User: The target is the tautomerase cis-CaaD-like domain-containing protein from Venturia inaequalis, possibly just one domain of it.

Target sequence: MPLYTITHTTPLSSTKKDKLAAALTTLHSTKFTTPKLFVNIRFVNAEHSRVETYVAGKSMQGRENNYLEAHVRDGAGRGREVFDELAGEVAGVWEDVTHTTNLRIFIYADIKSAHEYGLALPEAGQDRAWLRENLSAIEQKAEEGDEVMRDLVAEIGERGLLG

Starting minibinder: PPYFNLSPAGLAEYEREQDRRNELRDRIIDLIYAALKRAGPDNGITQAQIVAIIEEVMRILRQMSDDELEALLRRLLA

The predicted pose of the binder on its target:
């Protein structure tokens, strides 16, 4: 259940946003063996919002400045080295898609609790057990036409998330 | 005009126009980046230099009109 927020002055087309979101979702879900359903990505256009940024006490007005803030779960053996690696991988995704390196990345290992789709979500490292415990409810919602639950059922099969 | 004063239909049109312009810029940037990557190894151009060039290209493209962007894209695809 990470929440990535990208606050950007770099213009991003819908195509670039789709590429960034897909690549970050794949990166995070693969690295932590997490359902893609749990990965949330938000884009905020800083030029269309009232965001004013200062670095080293100086205004960034008129300068390219982009931020990525990732709120993630802590635990399950995740330490400083794991998050340093994640930050570097995120920087790589940004460079691959935008062809620039102007991104400041902050990772917060601070998600204590999450709730989505009428379900309390698991602690770090408990995703497989959570999927097993909720599988019947997930499958029932998918059969009832819930498109997100259909996607999750397909993902479980494709990635072997139940083990 | 400020986007917060637009009707829902006006806001949707504004967003489509901005997205179209960003698509033009992205296509131009991708073409220039690909050209720099093809040329770079043989000419000693580093990745850091390519990134710096792309950042300047982005700055230039922000100043261009839709017509100028379309003309540039056509020239790059020719």
């Amino acid at each position: 259940m990470p929440l990535y927020t990208i606050t950007h002055t770099t213009p991003l087309s819908s195509t670039k946003k789709d590429k960034l979101a897909a690549a970050l979702t794949t990166l995070h879900s693969t690295k932590f063996t997490t359902p893609k359903l749990f990965v949330n990505i938000r884009f905020v256009n800083a030029e269309h919002s009232r965001v004013e940024t200062y670095v080293a006490g100086k205004s960034m007005q008129g300068r390219e400045n982009n931020y990525l803030e990732a709120h993630v779960r802590d635990g399950a053996g995740r330490g400083r080295e794991v998050f340093d690696e994640l930050a570097g991988e995120v920087a790589g995704v940004w460079e691959d898609v935008t062809h620039t390196t102007n991104l400041r990345i902050f990772i917060y290992a601070d998600i204590k609790s999450a709730h989505e789709y009428g379900l309390a979500l698991p602690e770090a490292g408990q995703d497989r057990a959570w999927l097993r415990e909720n599988l019947s409810a997930i499958e029932q919602k998918a059969e009832e036409g819930d498109e997100v639950m259909r996607d999750l059922v397909a993902e479980i099969g494709e990635r072997g998330l139940l083990g | 005009p400020p986007y917060f004063n637009l009707s829902p239909a006006g806001l949707a049109e504004y967003e489509r126009e901005q997205d179209r312009r960003n698509e033009l810029r992205d296509r131009i940037i991708d073409l220039i980046y690909a050209a720099l990557k093809r040329a770079g190894p043989d000419n000693g151009i580093t990745q850091a230099q390519i990134v710096a060039i792309i950042e300047e290209v982005m700055r230039i493209l922000r100043q261009m009109s839709d017509d100028e962007l379309e003309a540039l894209l056509r020239r790059l695809l020719a």

How does this design sit?

Advisor: Its structures and binding outcomes are all computer predictions, not measurements. The binder's first helix runs along the target's Pro11 to Lys16 and reaches His99. Its second helix lies against the target's Glu95 and His99 to Thr101, with binder Arg62 reaching Glu47 and Glu64. Binder Tyr3 and Tyr14 meet the target's His48.

User: Binder Gln18, in the first helix, has no steady target contact. Does Gln18→Glu cost any binding?

Advisor: No, it gains predicted binding. Glu18 hydrogen-bonds to target His48, and binder Phe4 now packs against that ring too. A carboxylate probably accepts histidine's hydrogen bond better than an amide does. The edit carries forward.

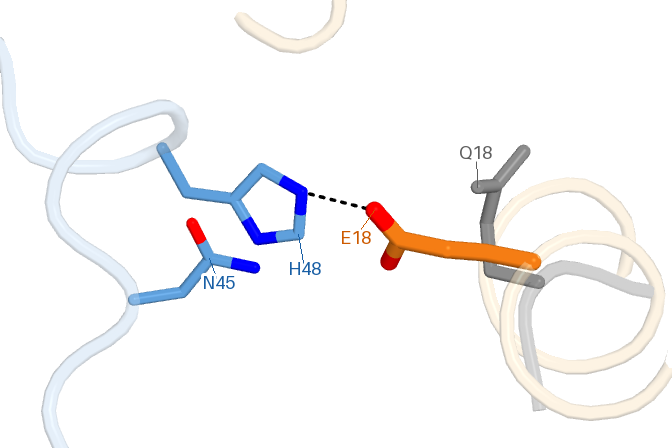
Gln18→Glu near target Asn45 and His48, with the old side chain gray, the new one orange and target residues blue. These views use one predicted model apiece and draw its polar contacts as dashes; the description keeps to bonds found in a majority of the models.

User: Next door, Asp19 hydrogen-bonds to target Ser14's side chain and backbone. Is binding gained or reduced with Asp19→Glu?

Advisor: Neither; the prediction is essentially unchanged. Glu19 keeps both bonds and packs against target Ser13 and Ser14, but binder Glu23 loses its bond to target Thr15's backbone. These may offset each other. Asp19 stays.

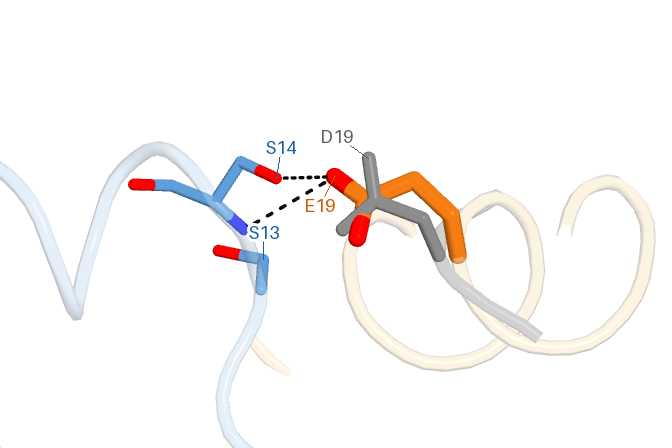
Asp19→Glu beside target Ser13 and Ser14.

User: Arg74, in the third helix, makes no lasting target contact. Is Arg74→Ala predicted to strengthen or weaken binding?

Advisor: Neither; predicted binding stays about the same. Alanine makes no contact either, so the edit is not kept.

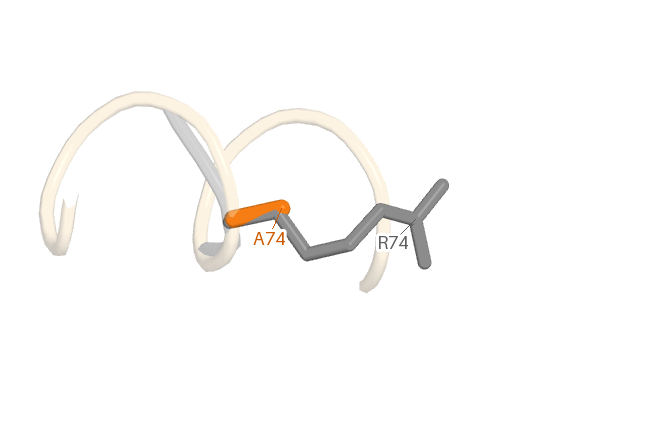
Arg74→Ala, with no target residue close enough to draw.

User: Gln47, in the binder's second helix, hydrogen-bonds to target Glu95. If Gln47→Phe were built, would it beat the best design so far?

Advisor: Probably not; it is predicted to fall far short, and the model finds no reliable placement for it. A bulky, nonpolar ring may fit badly beside that carboxylate. Gln47 stays.

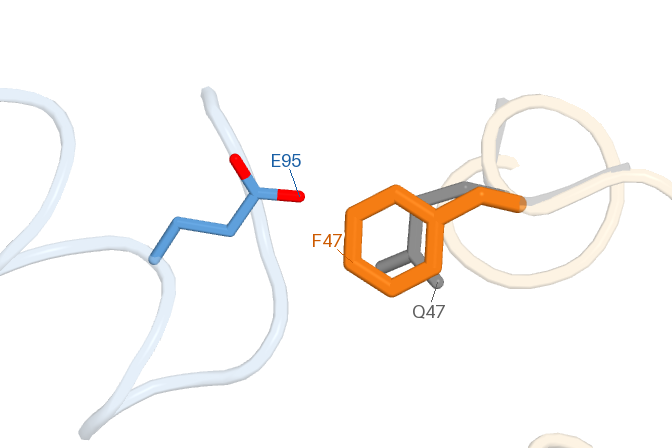
Gln47→Phe overlaid on the earlier pose, near target Glu95.

User: Tyr33, in the first helix, rests against target His99. Predict the consequence of Tyr33→Pro for target engagement.

Advisor: Probably weaker engagement. Pro33 still touches His99, but it offers less surface and lacks the backbone NH that a helix uses for hydrogen bonding. Either could explain the drop. Tyr33 stays.

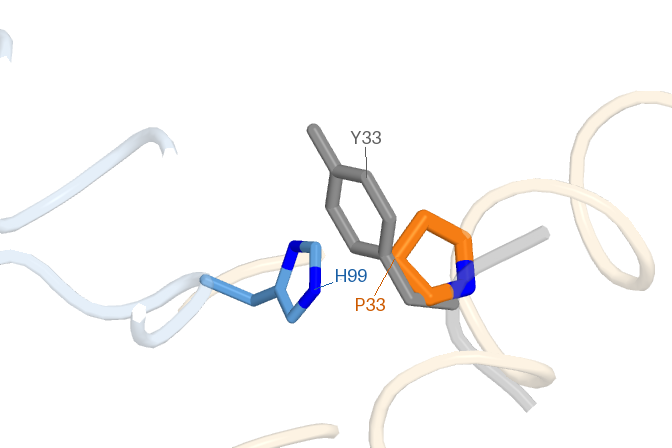
Tyr33→Pro beside target His99.

User: Asp30, on the same helix, forms a salt bridge with target Lys16 and a hydrogen bond with His99. Does Asp30→Met cost us anything?

Advisor: Yes, a great deal of predicted binding is lost, and the pose becomes uncertain. Methionine has no carboxylate, so it probably leaves both target residues without their polar partner. Asp30 stays.

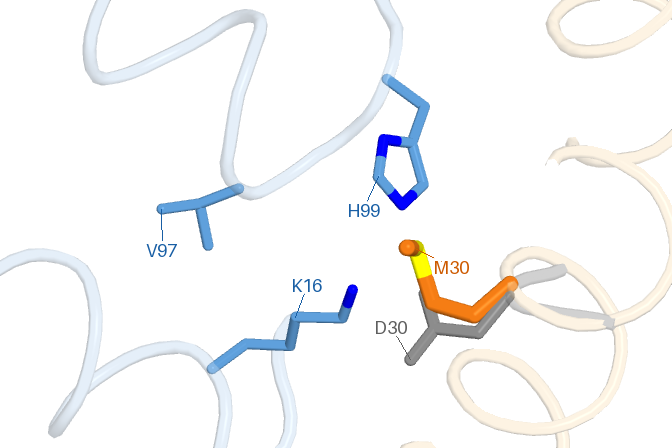
Asp30→Met overlaid on the earlier pose, near target Lys16, Val97 and His99.

User: One turn back, Asp26 hydrogen-bonds to target Ser13's side chain and backbone, and packs against Lys16. Is binding gained or reduced with Asp26→Gly?

Advisor: Gained, in the prediction. Gly26 only grazes Lys16, while binder Glu23 picks up a hydrogen bond to Ser13. Removing the aspartate may relieve crowding among the acids at 23, 26 and 30. Gly26 joins Glu18 in the best design so far.

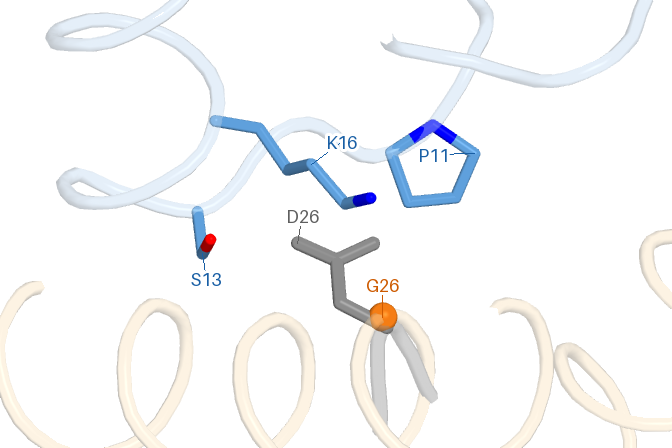
Asp26→Gly near target Pro11, Ser13 and Lys16.

User: Met58, in the second helix, packs against target Thr10 and Thr100. Is Met58→Gln predicted to strengthen or weaken binding?

Advisor: Neither; predicted binding is about level. Gln58 rests on target Pro11 instead, apparently an even trade by a similarly sized side chain. Met58 stays.

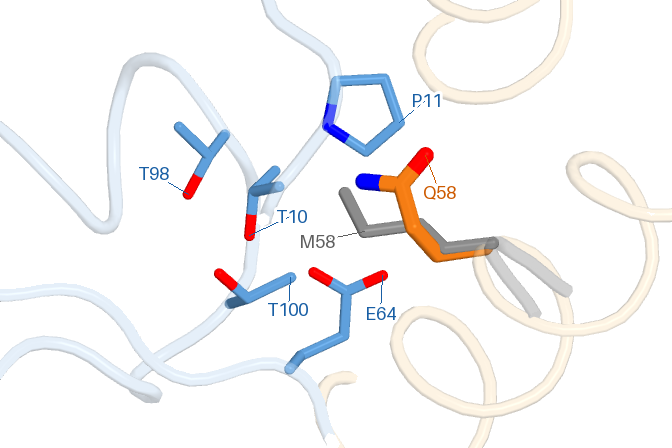
Met58→Gln among target Thr10, Pro11, Glu64, Thr98 and Thr100.

User: Tyr3, in the binder's opening loop, lies against target His48. Would Tyr3→Asn outperform the best design so far?

Advisor: Probably not; it is expected to fall short. Asn3 makes no steady contact. Binder Pro2 packs against His48 instead, but seems a poor substitute for the broad aromatic ring. Tyr3 stays.

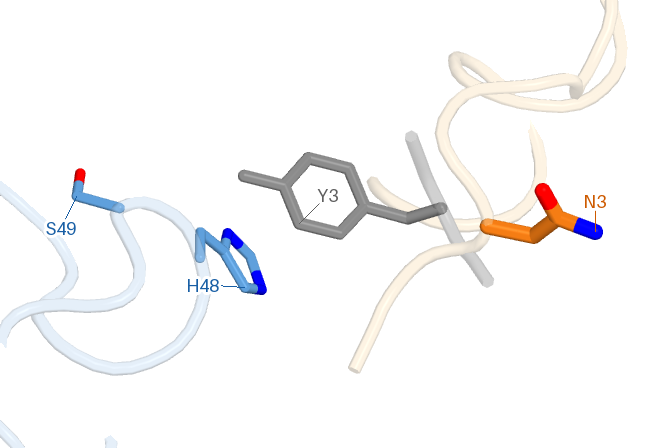
Tyr3→Asn near target His48 and Ser49.

User: Glu23, in the first helix, packs against target Ser13 and hydrogen-bonds to Ser13 and Thr15, including Thr15's backbone. Predict the consequence of Glu23→Ser.

Advisor: Probably much weaker engagement, with no dependable pose. Serine is likely too short to span those partners, and it lacks a carboxylate to accept several bonds at once. Glu23 stays.

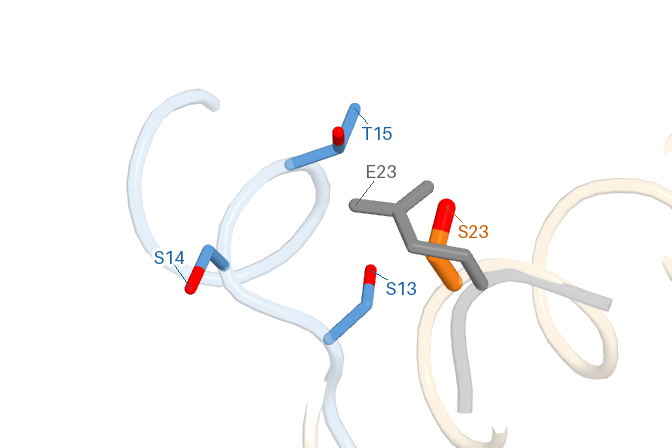
Glu23→Ser overlaid on the earlier pose, near target Ser13, Ser14 and Thr15.

User: Glu18 hydrogen-bonds to target His48. Does Glu18→Gln cost anything, with Gly26 now in place?

Advisor: Yes, predicted binding falls sharply. Gln18 merely packs against His48, and the pose shifts: binder Tyr3 leaves His48, and Asp19 loses both bonds to target Ser14. As in the first round, glutamate comes out ahead, perhaps because its bond holds this end in position. Glu18 stays.

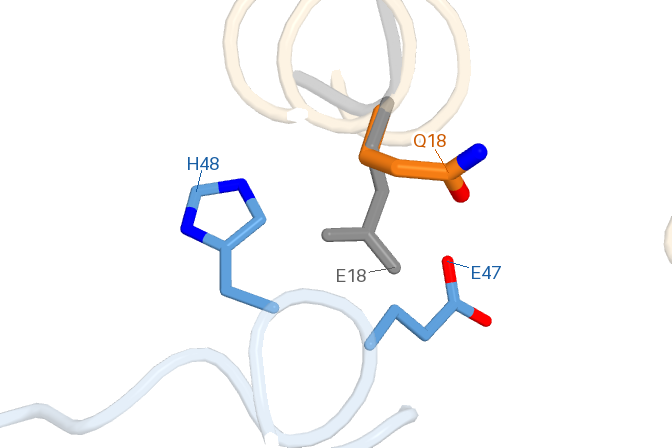
Glu18→Gln near target Glu47 and His48, with the old binder overlaid on the new pose.

User: Glu55, in the second helix, packs against target Thr100. Is binding gained or reduced with Glu55→Arg?

Advisor: Greatly reduced, by prediction. Arg55 gives up Thr100 and only brushes target Glu64, while binder Arg62 loses its salt bridge to Glu64. The long, positive side chain may both spoil the local fit and repel Arg62. Glu55 stays.

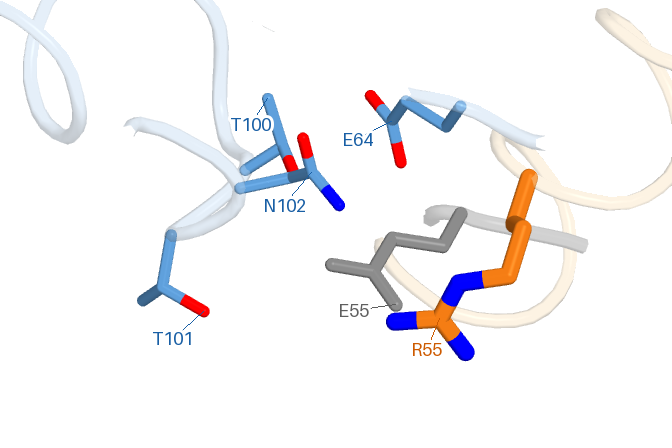
Glu55→Arg near target Glu64, Thr100, Thr101 and Asn102.

User: Val51, a turn earlier, sits against target Thr100 and Thr101. Is Val51→Pro predicted to strengthen or weaken binding?

Advisor: Predicted to strengthen it. Pro51 keeps both contacts, and its neighbors rearrange. Binder Ile54 gains target Thr100, Glu55 gains Asn102, and Met58 trades Thr10 and Thr100 for Pro11. Binder Gln47 loses its bond to Glu95, so that bond appears dispensable. Proline may reshape the helix slightly and seat it better. The edit carries forward.

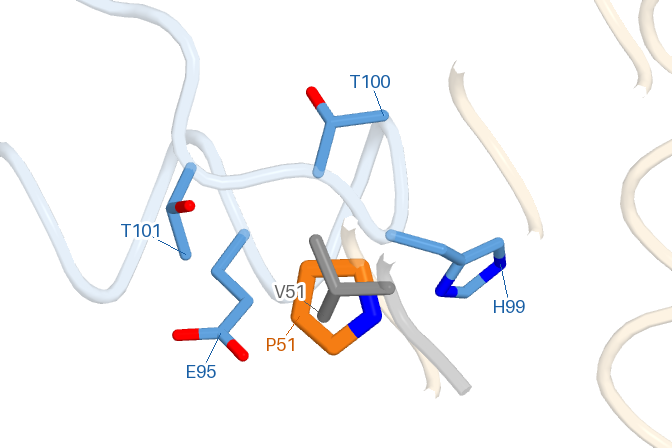
Val51→Pro near target Glu95, His99, Thr100 and Thr101.

User: Phe4, in the opening loop, packs against target His48 and Arg50. If Phe4→His were built, would it beat the best design so far?

Advisor: Probably not; they are predicted to be about even. His4 hydrogen-bonds to Arg50, which may make up for the lost packing. Phe4 stays.

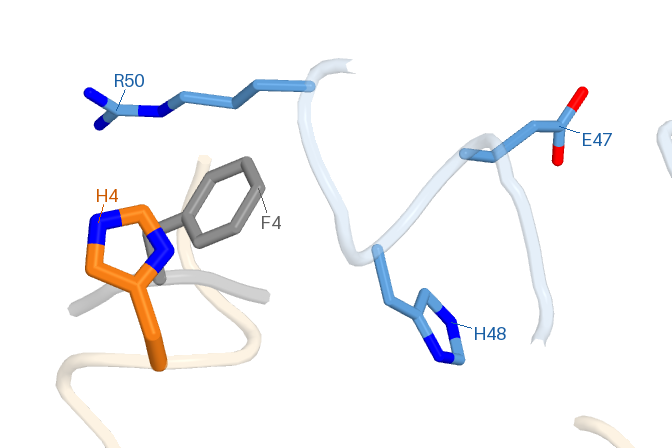
Phe4→His near target Glu47, His48 and Arg50.

User: Arg62, in the second helix, forms salt bridges with target Glu47 and Glu64, hydrogen-bonds to Thr9's backbone and packs against Pro11. Predict the consequence of Arg62→Ile.

Advisor: Probably no real change in engagement. Ile62 keeps only the Pro11 contact, and binder Glu55 ends up near the like-charged target Glu64. The contacts don't explain why this costs so little, though solvent-exposed salt bridges often contribute only modestly. Arg62 stays.

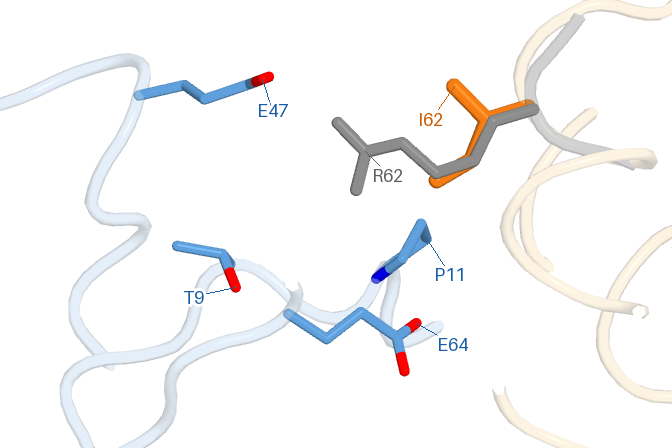
Arg62→Ile near target Thr9, Pro11, Glu47 and Glu64.

User: Arg74 still has no steady target contact. Does Arg74→Ala cost anything in the present design?

Advisor: No cost; predicted binding holds. Ala74 again stays clear of the target, and the edit is not kept.

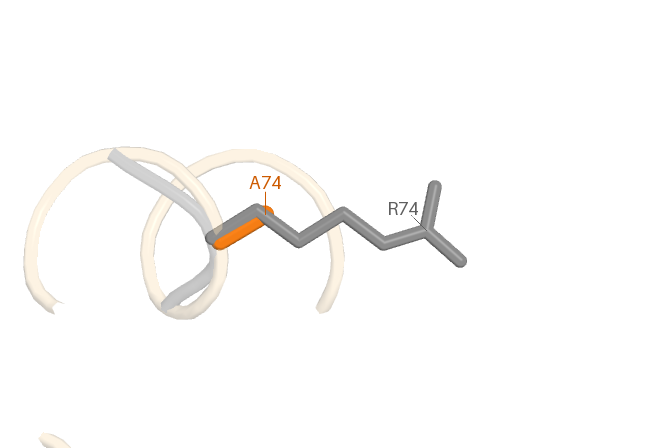
Arg74→Ala, with no target residue within drawing range.

User: Asn5, in the opening loop, has no consistent target partner. Is binding gained or reduced with Asn5→Glu?

Advisor: Neither; the prediction hardly moves. Glu5 finds no partner either, so its charge probably has little to act on. Asn5 stays.

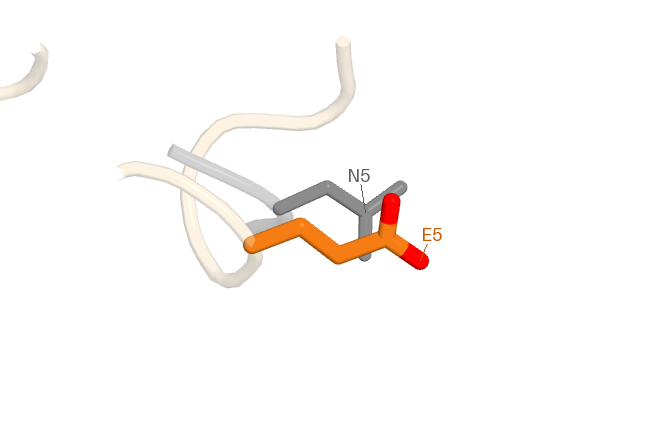
Asn5→Glu, with no target residue near enough to show.

User: Asp30 still pairs with target Lys16 and His99. Is Asp30→Leu predicted to strengthen or weaken binding?

Advisor: Predicted to weaken it severely, leaving no trustworthy pose. Leucine is close to aspartate in shape but, like methionine, is nonpolar. Together they suggest that this site needs the carboxylate's charge or hydrogen bonding. Asp30 stays.

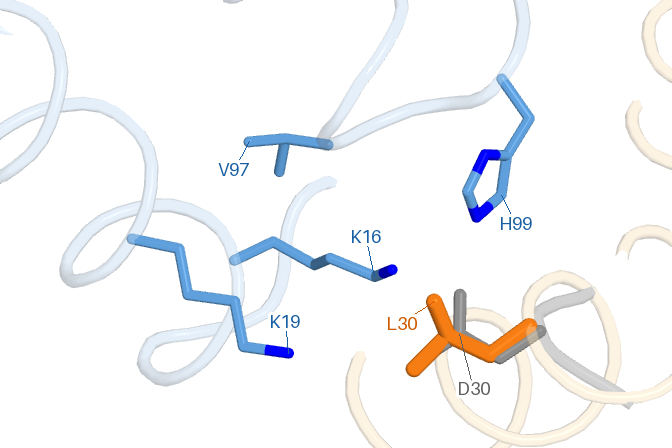
Asp30→Leu overlaid on the earlier pose, near target Lys16, Lys19, Val97 and His99.

User: Which design comes out best overall?

Advisor: The one with Gln18→Glu + Asp26→Gly + Val51→Pro. It is predicted to bind far better than the start, and its interface is modelled with confidence.

Final sequence: PPYFNLSPAGLAEYEREEDRRNELRGRIIDLIYAALKRAGPDNGITQAQIPAIIEEVMRILRQMSDDELEALLRRLLA

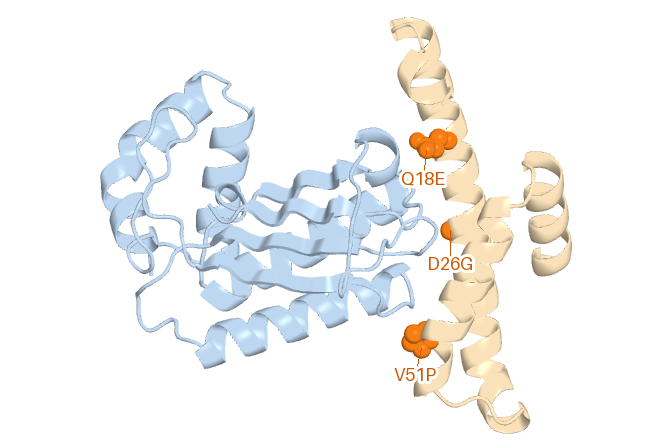
The final complex, with the target pale blue, the binder pale orange and side chains that differ from the start as orange spheres.

User: What does this target want from a binder?

Advisor: The predictions favor well-placed acids along the binder's first helix: Glu18 for target His48, Glu23 for Ser13 and Thr15, and Asp30 for Lys16 and His99. Either aspartate or glutamate serves at binder position 19, facing target Ser14. More acid is not always favored, since glycine beats aspartate at 26.

Around these, they favor the binder's aromatic Tyr3 and Tyr33 against target His48 and His99, and Pro51 with Ile54 and Glu55 along the target's His99 to Asn102 loop. Binder positions 4, 58 and 62 touch the target yet tolerate the replacements tried, while 5 and 74 seem to matter little.

In the binder, they argue against glutamine at 18, serine at 23, nonpolar residues at 30, phenylalanine at 47 and arginine at 55, and less strongly against asparagine at 3 and proline at 33.